Scientist: A tryptophan, with a glycine about one helical turn along, marks this site on a hemerythrin-like domain-containing protein from Rhodospirillales. The binder is a 117-residue nanobody, numbered sequentially rather than by an antibody scheme.

Target: MEWDAAYAIGQSAVDGDHQRLFQLFNQFNAAIAAGETRESANRFLRELADYSAYHFRREEGLMHAIGYPDYAKHKKMHDTFADFVRRQSDSEERDLEEVQFLQSYVEMWLCGHILVMDKWFGEWLDGRAGKSGAAEPIS

Starting nanobody: EVQLVESGGGLVQPGGSLRLSCVGSGRSFRLPIMGWYRQAPGQEPEFLARIISIDGEEYADSVKGRFTISRDLAKSTVYLQMDYLKPEDTAVYYCNARTYYGRDDAWGQGTQVTVSS

Predicted complex (target, then binder):
Amino acid sequence: MEWDAAYAIGQSAVDGDHQRLFQLFNQFNAAIAAGETRESANRFLRELADYSAYHFRREEGLMHAIGYPDYAKHKKMHDTFADFVRRQSDSEERDLEEVQFLQSYVEMWLCGHILVMDKWFGEWLDGRAGKSGAAEPIS
Amino acid sequence: EVQLVESGGGLVQPGGSLRLSCVGSGRSFRLPIMGWYRQAPGQEPEFLARIISIDGEEYADSVKGRFTISRDLAKSTVYLQMDYLKPEDTAVYYCNARTYYGRDDAWGQGTQVTVSS
Repeated sequence: MEWDAAYAIGQSAVDGDHQRLFQLFNQFNAAIAAGETRESANRFLRELADYSAYHFRREEGLMHAIGYPDYAKHKKMHDTFADFVRRQSDSEERDLEEVQFLQSYVEMWLCGHILVMDKWFGEWLDGRAGKSGAAEPIS
Repeated sequence: EVQLVESGGGLVQPGGSLRLSCVGSGRSFRLPIMGWYRQAPGQEPEFLARIISIDGEEYADSVKGRFTISRDLAKSTVYLQMDYLKPEDTAVYYCNARTYYGRDDAWGQGTQVTVSS
């Protein structure tokens, strides 16, 4: 996954966290492509899980502090993803198809979540004056 | 290239139900944002529902409570369950998939839904 300005939400700490998540996911993909041991791949997944949890607490803390209307839905999506990645980081064995599914799952989640859910939060934050991006309600 | 094929359209009486399917080939199984739109003759396309990542669901107010989007990752399929259909739901229904950069990348050819007695 390559970082692009389209992923930016306009909050430098959050955007930095998202770039770090991309880096961690790319390290996991590189380990798989290099044929590294399953323990090495699981280590990268654990780092991704740990950093995701850290990042989610930052976003959720901000959302809660400022009264973001979609906080509960956003948090539920975070919790589901965090649980999934944590369980994967503890797996003993995976065949090739399971690894490919995992790679697709994480990529799909990060892109979709950042491009839609986190962008809406960024727009809501800025767009207390500009509400043009609210044509598709969350709920 | 991503290819999307809709199915499940047809003629149905008011109050009836239909289930639309969108089957993807290529990368559509792994596309993070997939959804449904419809277009009636002479009108702008209307957003209906989308599924974001694995479990994010969003609905237009016009169909909330009547339409349900779902995804089967194993079958590379996204569904739109449409309940209590009305004549104003008559349209061509399109499946859509968007890429990582948020641009619209793929559309199906559409499936006709006609609600008439």

Colleague: All structures and outcomes here are predictions, with no measurements behind them. The starting design has no reliable pose on the target. Each step edits the baseline, the best design so far.

Scientist: Is predicted binding preserved, improved or reduced following S53G and D55Y in CDR2?

Colleague: Reduced. One edit removes a side chain and the other trades a charge for a ring. Neither design docks convincingly, so contacts can't explain the loss. The baseline stays.

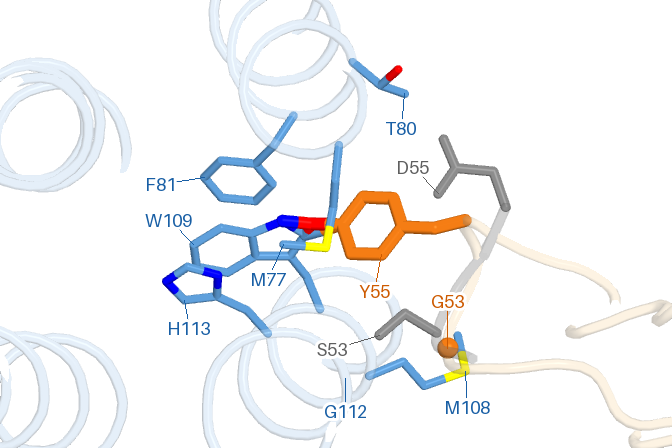
S53G and D55Y near target Met77, Thr80 and Trp109, with old side chains gray, new ones orange and target residues blue. In every panel, a dashed line is a polar contact in that particular model; the text counts only contacts that most of the models share.

Scientist: Up, down or flat: how do G56T and E58D, also in CDR2, affect modelled binding?

Colleague: Up. A credible pose appears, with Thr56 against target Lys73 and Met117, and Asp58 forming a salt bridge to that lysine. Threonine adds packing surface that glycine lacks, though neither edit can take sole credit. Both enter the baseline.

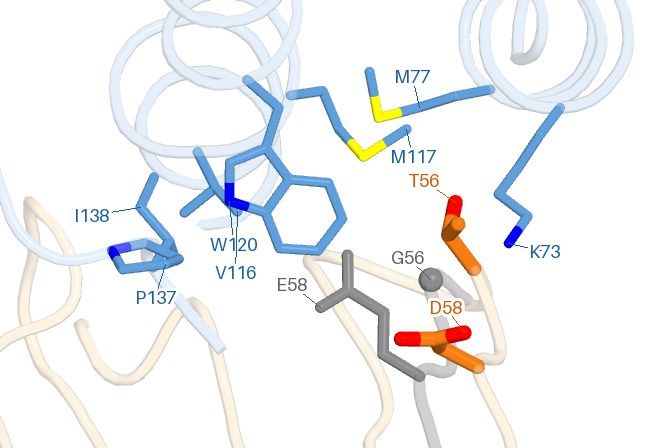
G56T and E58D near target Lys73, Met77 and Met117.

Scientist: Characterise the predicted outcome of R98K in CDR3.

Colleague: Essentially unchanged binding. Arg98 has no lasting contact, and lysine only grazes target Ile138. Swapping positive residues at the fringe seems to matter little, and the baseline keeps arginine.

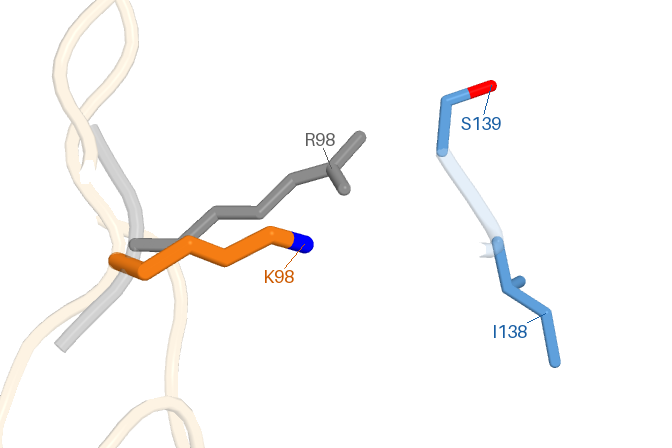
R98K near target Ile138 and Ser139.

Scientist: Does I33L in CDR1 preserve, improve or reduce predicted binding?

Colleague: It reduces it sharply. Ile33 rests on target Val116, whereas with leucine no dependable pose remains. Leucine is equally large but branches farther from the backbone, so shape probably matters here. The edit is dropped.

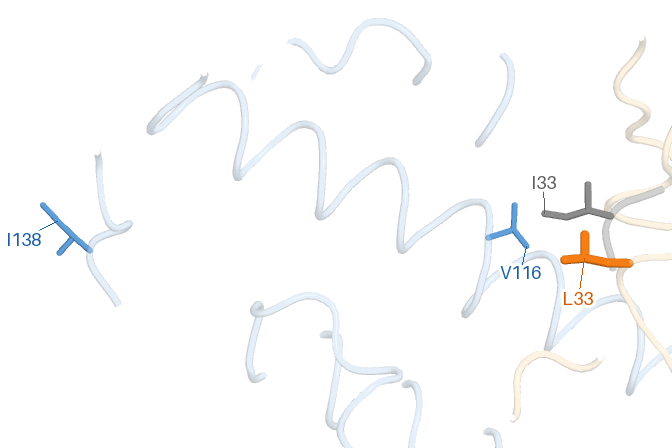
I33L near target Val116 and Ile138.

Scientist: Is modelled binding up, down or flat with S53A and T56V in CDR2?

Colleague: Flat. Ser53 hydrogen-bonds to the backbone of target Met108 and packs against Gly112, while alanine only brushes that area. Val56 keeps threonine's contacts and adds Met77. The binder's Tyr100 also gains target Glu107 and Cys111, but with no net benefit the baseline stands.

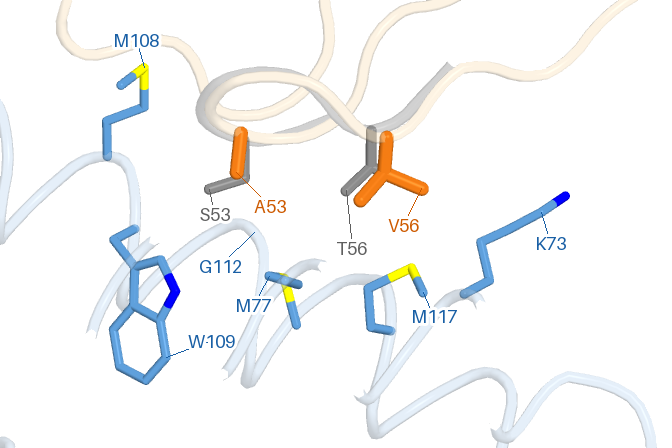
S53A and T56V near target Lys73, Met77, Met108 and Trp109.

Scientist: What is the predicted outcome of S53A alone?

Colleague: Improved binding. Alanine gives up serine's hydrogen bond and settles against target Trp109, while the binder's Tyr100 gains Cys111. A methyl group plausibly suits that aromatic surface better than a hydroxyl. The comparison also suggests that T56V cancelled this gain. Ala53 joins the baseline.

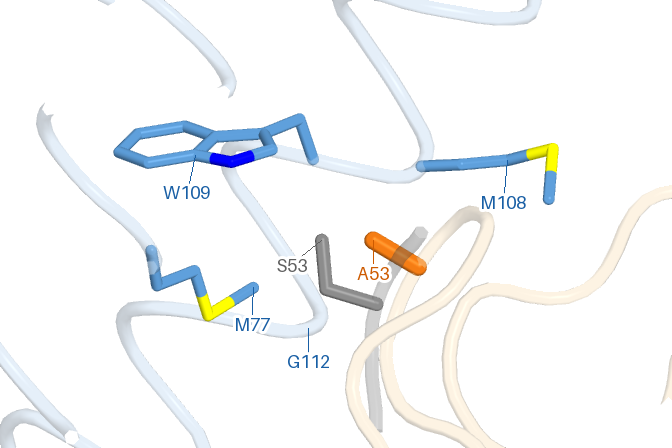
S53A near target Met108, Trp109 and Gly112.

Scientist: Is predicted binding preserved, improved or reduced after D58G in CDR2?

Colleague: Reduced. Glycine cannot replace the salt bridge to target Lys73, and the pose moves. The binder's Arg30 pairs with target Glu107 and Ala53 reaches Met108, but Ile54 loses Met108. The acid probably helps hold the loop in position, and it stays.

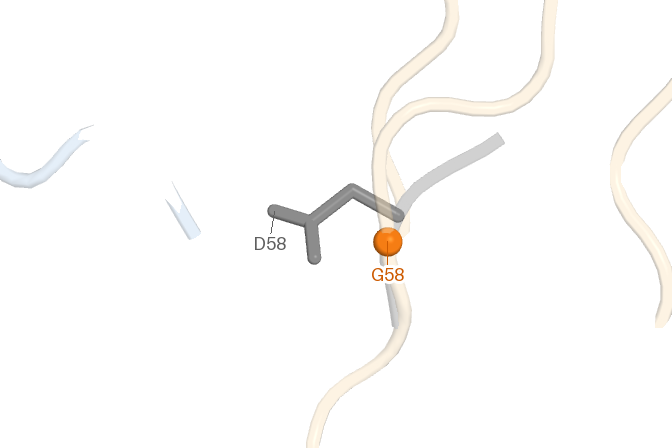
D58G, with the old binder laid onto the new pose and no target residue close enough to draw.

Scientist: Up, down or flat for modelled binding with I52V in CDR2?

Colleague: Far down. Ile52 lies against target Met77, Gly112 and Val116. Valine is just one carbon smaller, yet the design no longer docks reliably. Isoleucine's extra reach may be needed where glycine leaves room on the helix. The baseline keeps it.

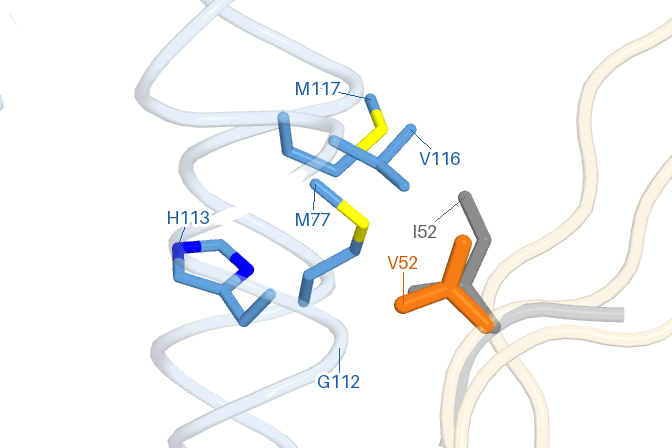
I52V near target Met77, Gly112 and Val116.

Scientist: How does predicted binding fare with I52Y and E57D, both in CDR2?

Colleague: It is severely impaired, with no trustworthy pose. The baseline has Ile52's packing and a hydrogen bond from Glu57's backbone to target Lys73. Aspartate could in principle keep that bond, so I suspect the bulky tyrosine, but the pair can't be separated. Neither is kept.

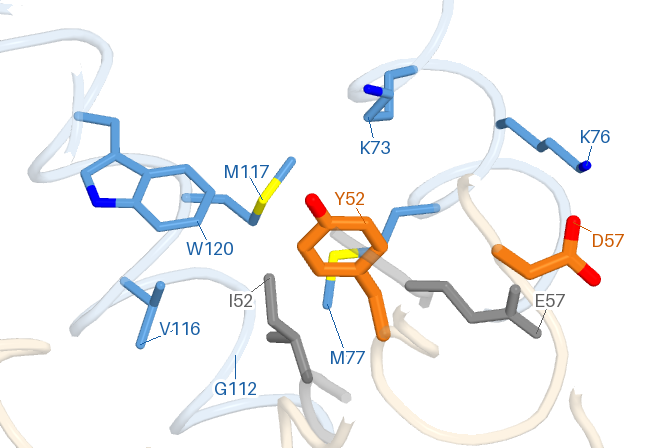
I52Y and E57D near target Lys73, Met77, Gly112 and Val116.

Scientist: Does R103Y in CDR3 preserve, improve or reduce modelled binding?

Colleague: It preserves it. Arginine forms a salt bridge with target Asp4. Tyrosine instead hydrogen-bonds to Asp4 and the backbone of Ala6, and packs against both. That looks like an even trade, so Arg103 remains.

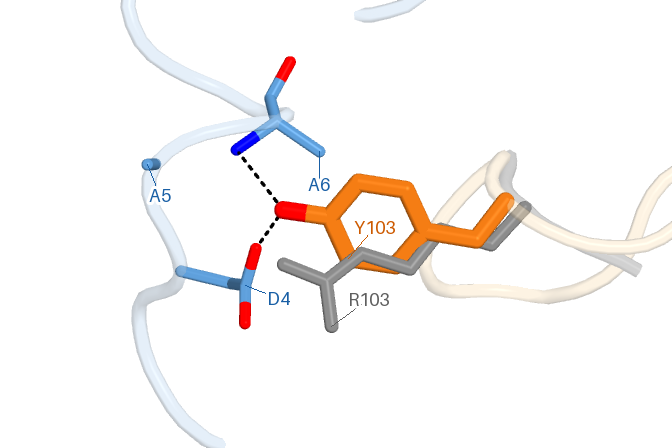
R103Y near target Asp4, Ala5 and Ala6.

Scientist: Is predicted binding up, down or flat with R30W in CDR1?

Colleague: Flat. Arg30 lies on target Ser104 and Met108. Tryptophan extends that to Phe101 and Tyr105, and the pose shifts. The broader contact brings no evident advantage, and the baseline holds.

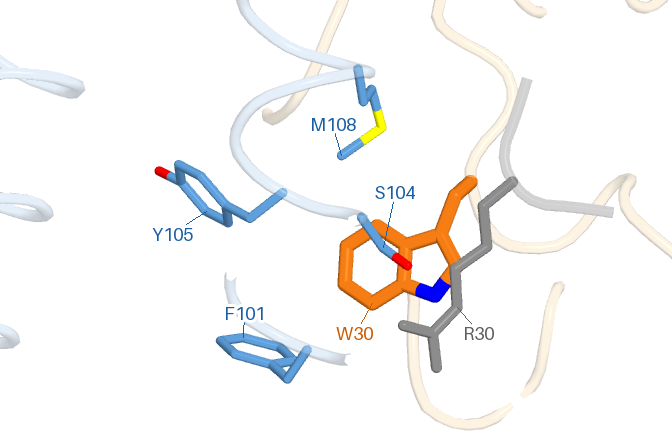
R30W near target Phe101, Ser104, Tyr105 and Met108.

Scientist: Characterise the modelled outcome of I33V in CDR1.

Colleague: Greatly improved binding. Valine keeps the contact with target Val116 and adds Gly112. The binder's Ile52 leaves Val116 and gains Trp109, Arg50 reaches Val116, and Ala53 gains Tyr105, although Ile54 loses Met108. Given the leucine result, a compact residue branched near the backbone may let both loops seat better. Val33 enters the baseline.

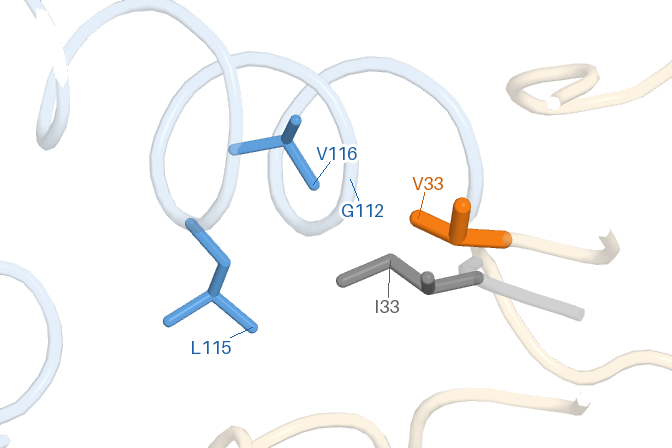
I33V near target Gly112, Leu115 and Val116.

Scientist: Is predicted binding preserved, improved or reduced following V33S in CDR1 with I52P in CDR2?

Colleague: Heavily reduced, with no convincing pose. In the baseline these residues together cover target Trp109, Gly112, His113 and Val116. Serine is polar and proline constrains the backbone, so either could disrupt that packing. Both are discarded.

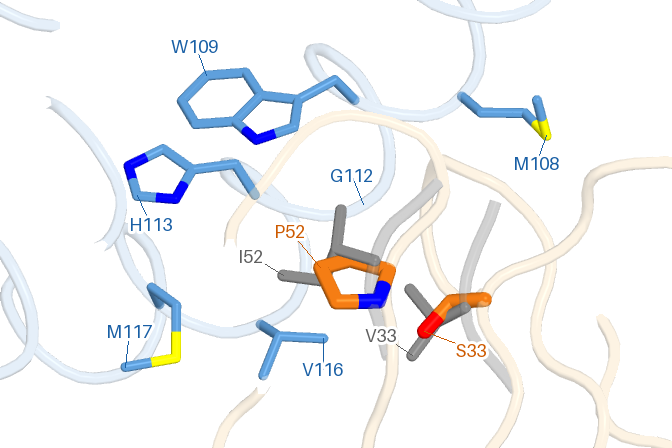
V33S and I52P, with the variant laid onto the earlier pose near target Trp109, Gly112 and Val116.

Scientist: Up, down or flat: what do R30S in CDR1 and R103H in CDR3 do to modelled binding?

Colleague: Steeply down. Ser30 packs against target Met108, which arginine only skims, while His103 reduces the Asp4 salt bridge to a hydrogen bond. In CDR2, Ile52 trades Trp109 for Met77 and Val116, Ile54 trades Phe101 for Met108, and Ala53 loses Tyr105. Since Tyr103 is tolerated, the lost bridge alone may not explain this. Both arginines stay.

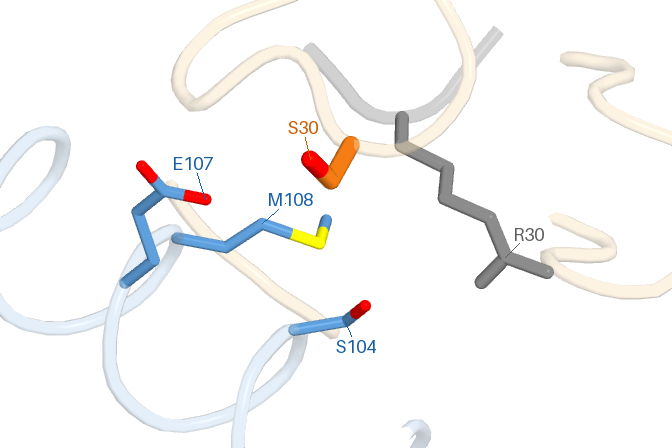
R30S near target Ser104, Glu107 and Met108.

Scientist: What is the predicted outcome of I52Q in CDR2?

Colleague: Badly impaired binding. Isoleucine's fit against target Trp109, Gly112 and His113 gives way to an uncertain pose. A polar amide is probably costly to bury there, and with valine failing too, the position seems to need both shape and hydrophobicity. Ile52 remains.

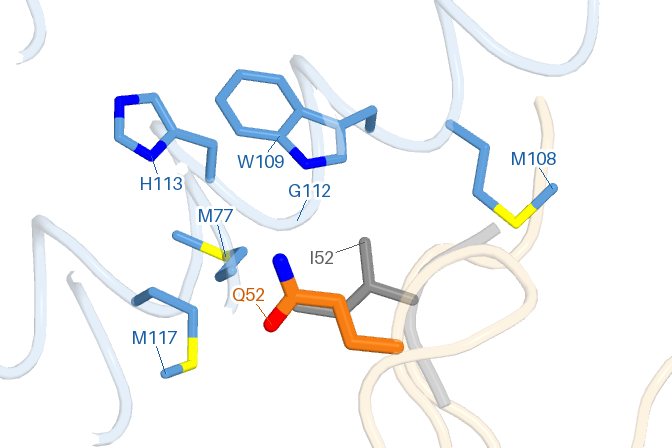
I52Q near target Trp109, Gly112 and His113.

Scientist: Does Y101R in CDR3 preserve, improve or reduce predicted binding?

Colleague: It reduces it. Tyr101 packs against target Asp4 and Tyr7, whereas arginine finds no stable partner despite the nearby acid. The binder's Pro32, Val33 and Arg50 also lose contacts, though Ile52 and Ile54 gain some. The ring's flat surface seems more useful than a charge, and the baseline retains it.

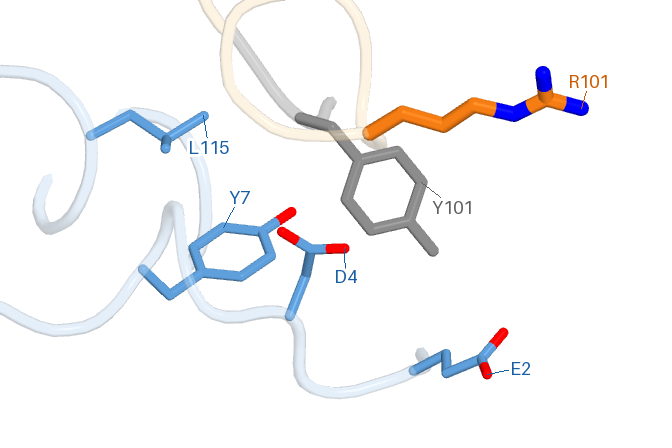
Y101R near target Glu2, Asp4 and Tyr7.

Scientist: Is modelled binding up, down or flat with Y59L in CDR2 and R103A in CDR3?

Colleague: Down by a wide margin. Leucine loses Tyr59's faint touch on target Lys73, and alanine loses the Asp4 salt bridge. The pose moves, taking Val33 off target Gly112 and Ile52 off Trp109, and new contacts such as Asp58 on target Trp120 don't compensate. The bridge is the more obvious loss, but either edit could contribute. Neither carries forward.

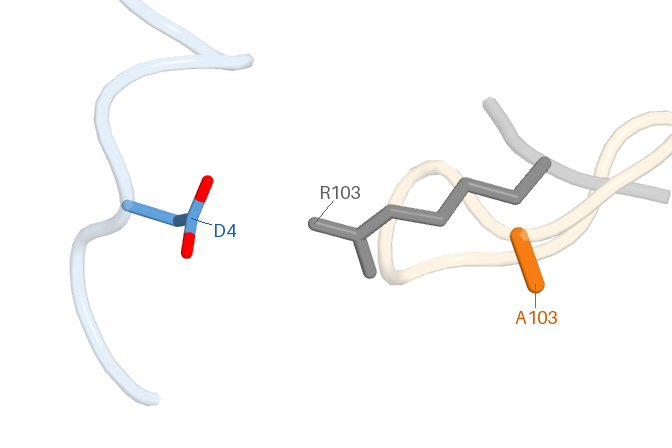
R103A near target Asp4.

Scientist: Characterise the predicted outcome of I54L in CDR2.

Colleague: Unchanged binding, more or less. Leucine keeps isoleucine's contacts with target Phe101 and Tyr105 and adds Met108. This aromatic patch appears to accept either shape, and the baseline keeps Ile54.

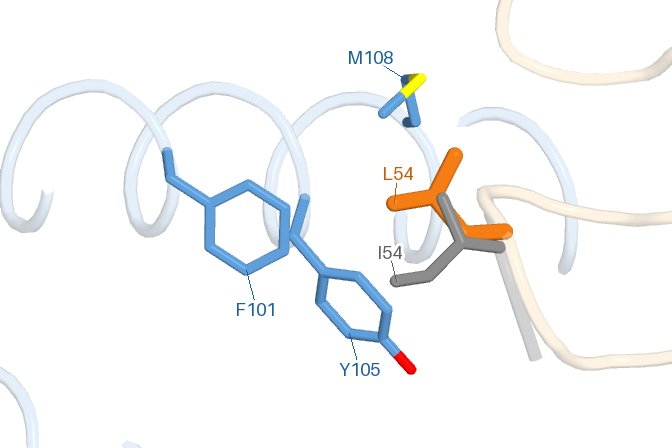
I54L near target Phe101, Tyr105 and Met108.

Scientist: Which design comes out best overall?

Colleague: The one carrying I33V, S53A, G56T and E58D. It is predicted to bind far better than the start, with moderate confidence in its interface.

Final nanobody: EVQLVESGGGLVQPGGSLRLSCVGSGRSFRLPVMGWYRQAPGQEPEFLARIIAIDTEDYADSVKGRFTISRDLAKSTVYLQMDYLKPEDTAVYYCNARTYYGRDDAWGQGTQVTVSS

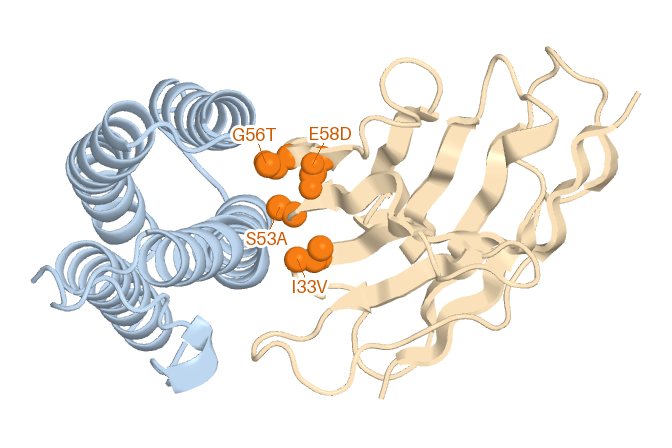
The final complex, with the target pale blue, the binder pale orange and side chains that differ from the start as orange spheres.

Scientist: So what does this target want from a binder?

Colleague: The predictions favor closely fitted nonpolar side chains on the helix bearing target Trp109, Gly112 and Val116: valine at binder position 33, isoleucine at 52 and alanine at 53. Position 54 takes isoleucine or leucine against target Phe101 and Tyr105, and binder Pro32 and Leu73 add packing on Met108.

Around that core, they favor polar partners. In the final model, binder Asp55 hydrogen-bonds to target Tyr105, Thr56 hydrogen-bonds to Trp109, and Asp58 pairs with Lys73. In CDR3, Tyr100 lies on target Glu107 and Cys111, Tyr101 covers Asp4 and Tyr7, and position 103 engages Asp4 through arginine or, in an earlier baseline, tyrosine.

They argue against leucine at 33, replacing Ile52, removing the acid at 58 or exchanging the ring at 101 for arginine. Extra contact alone, as with Trp30 or Leu54, brings no predicted gain.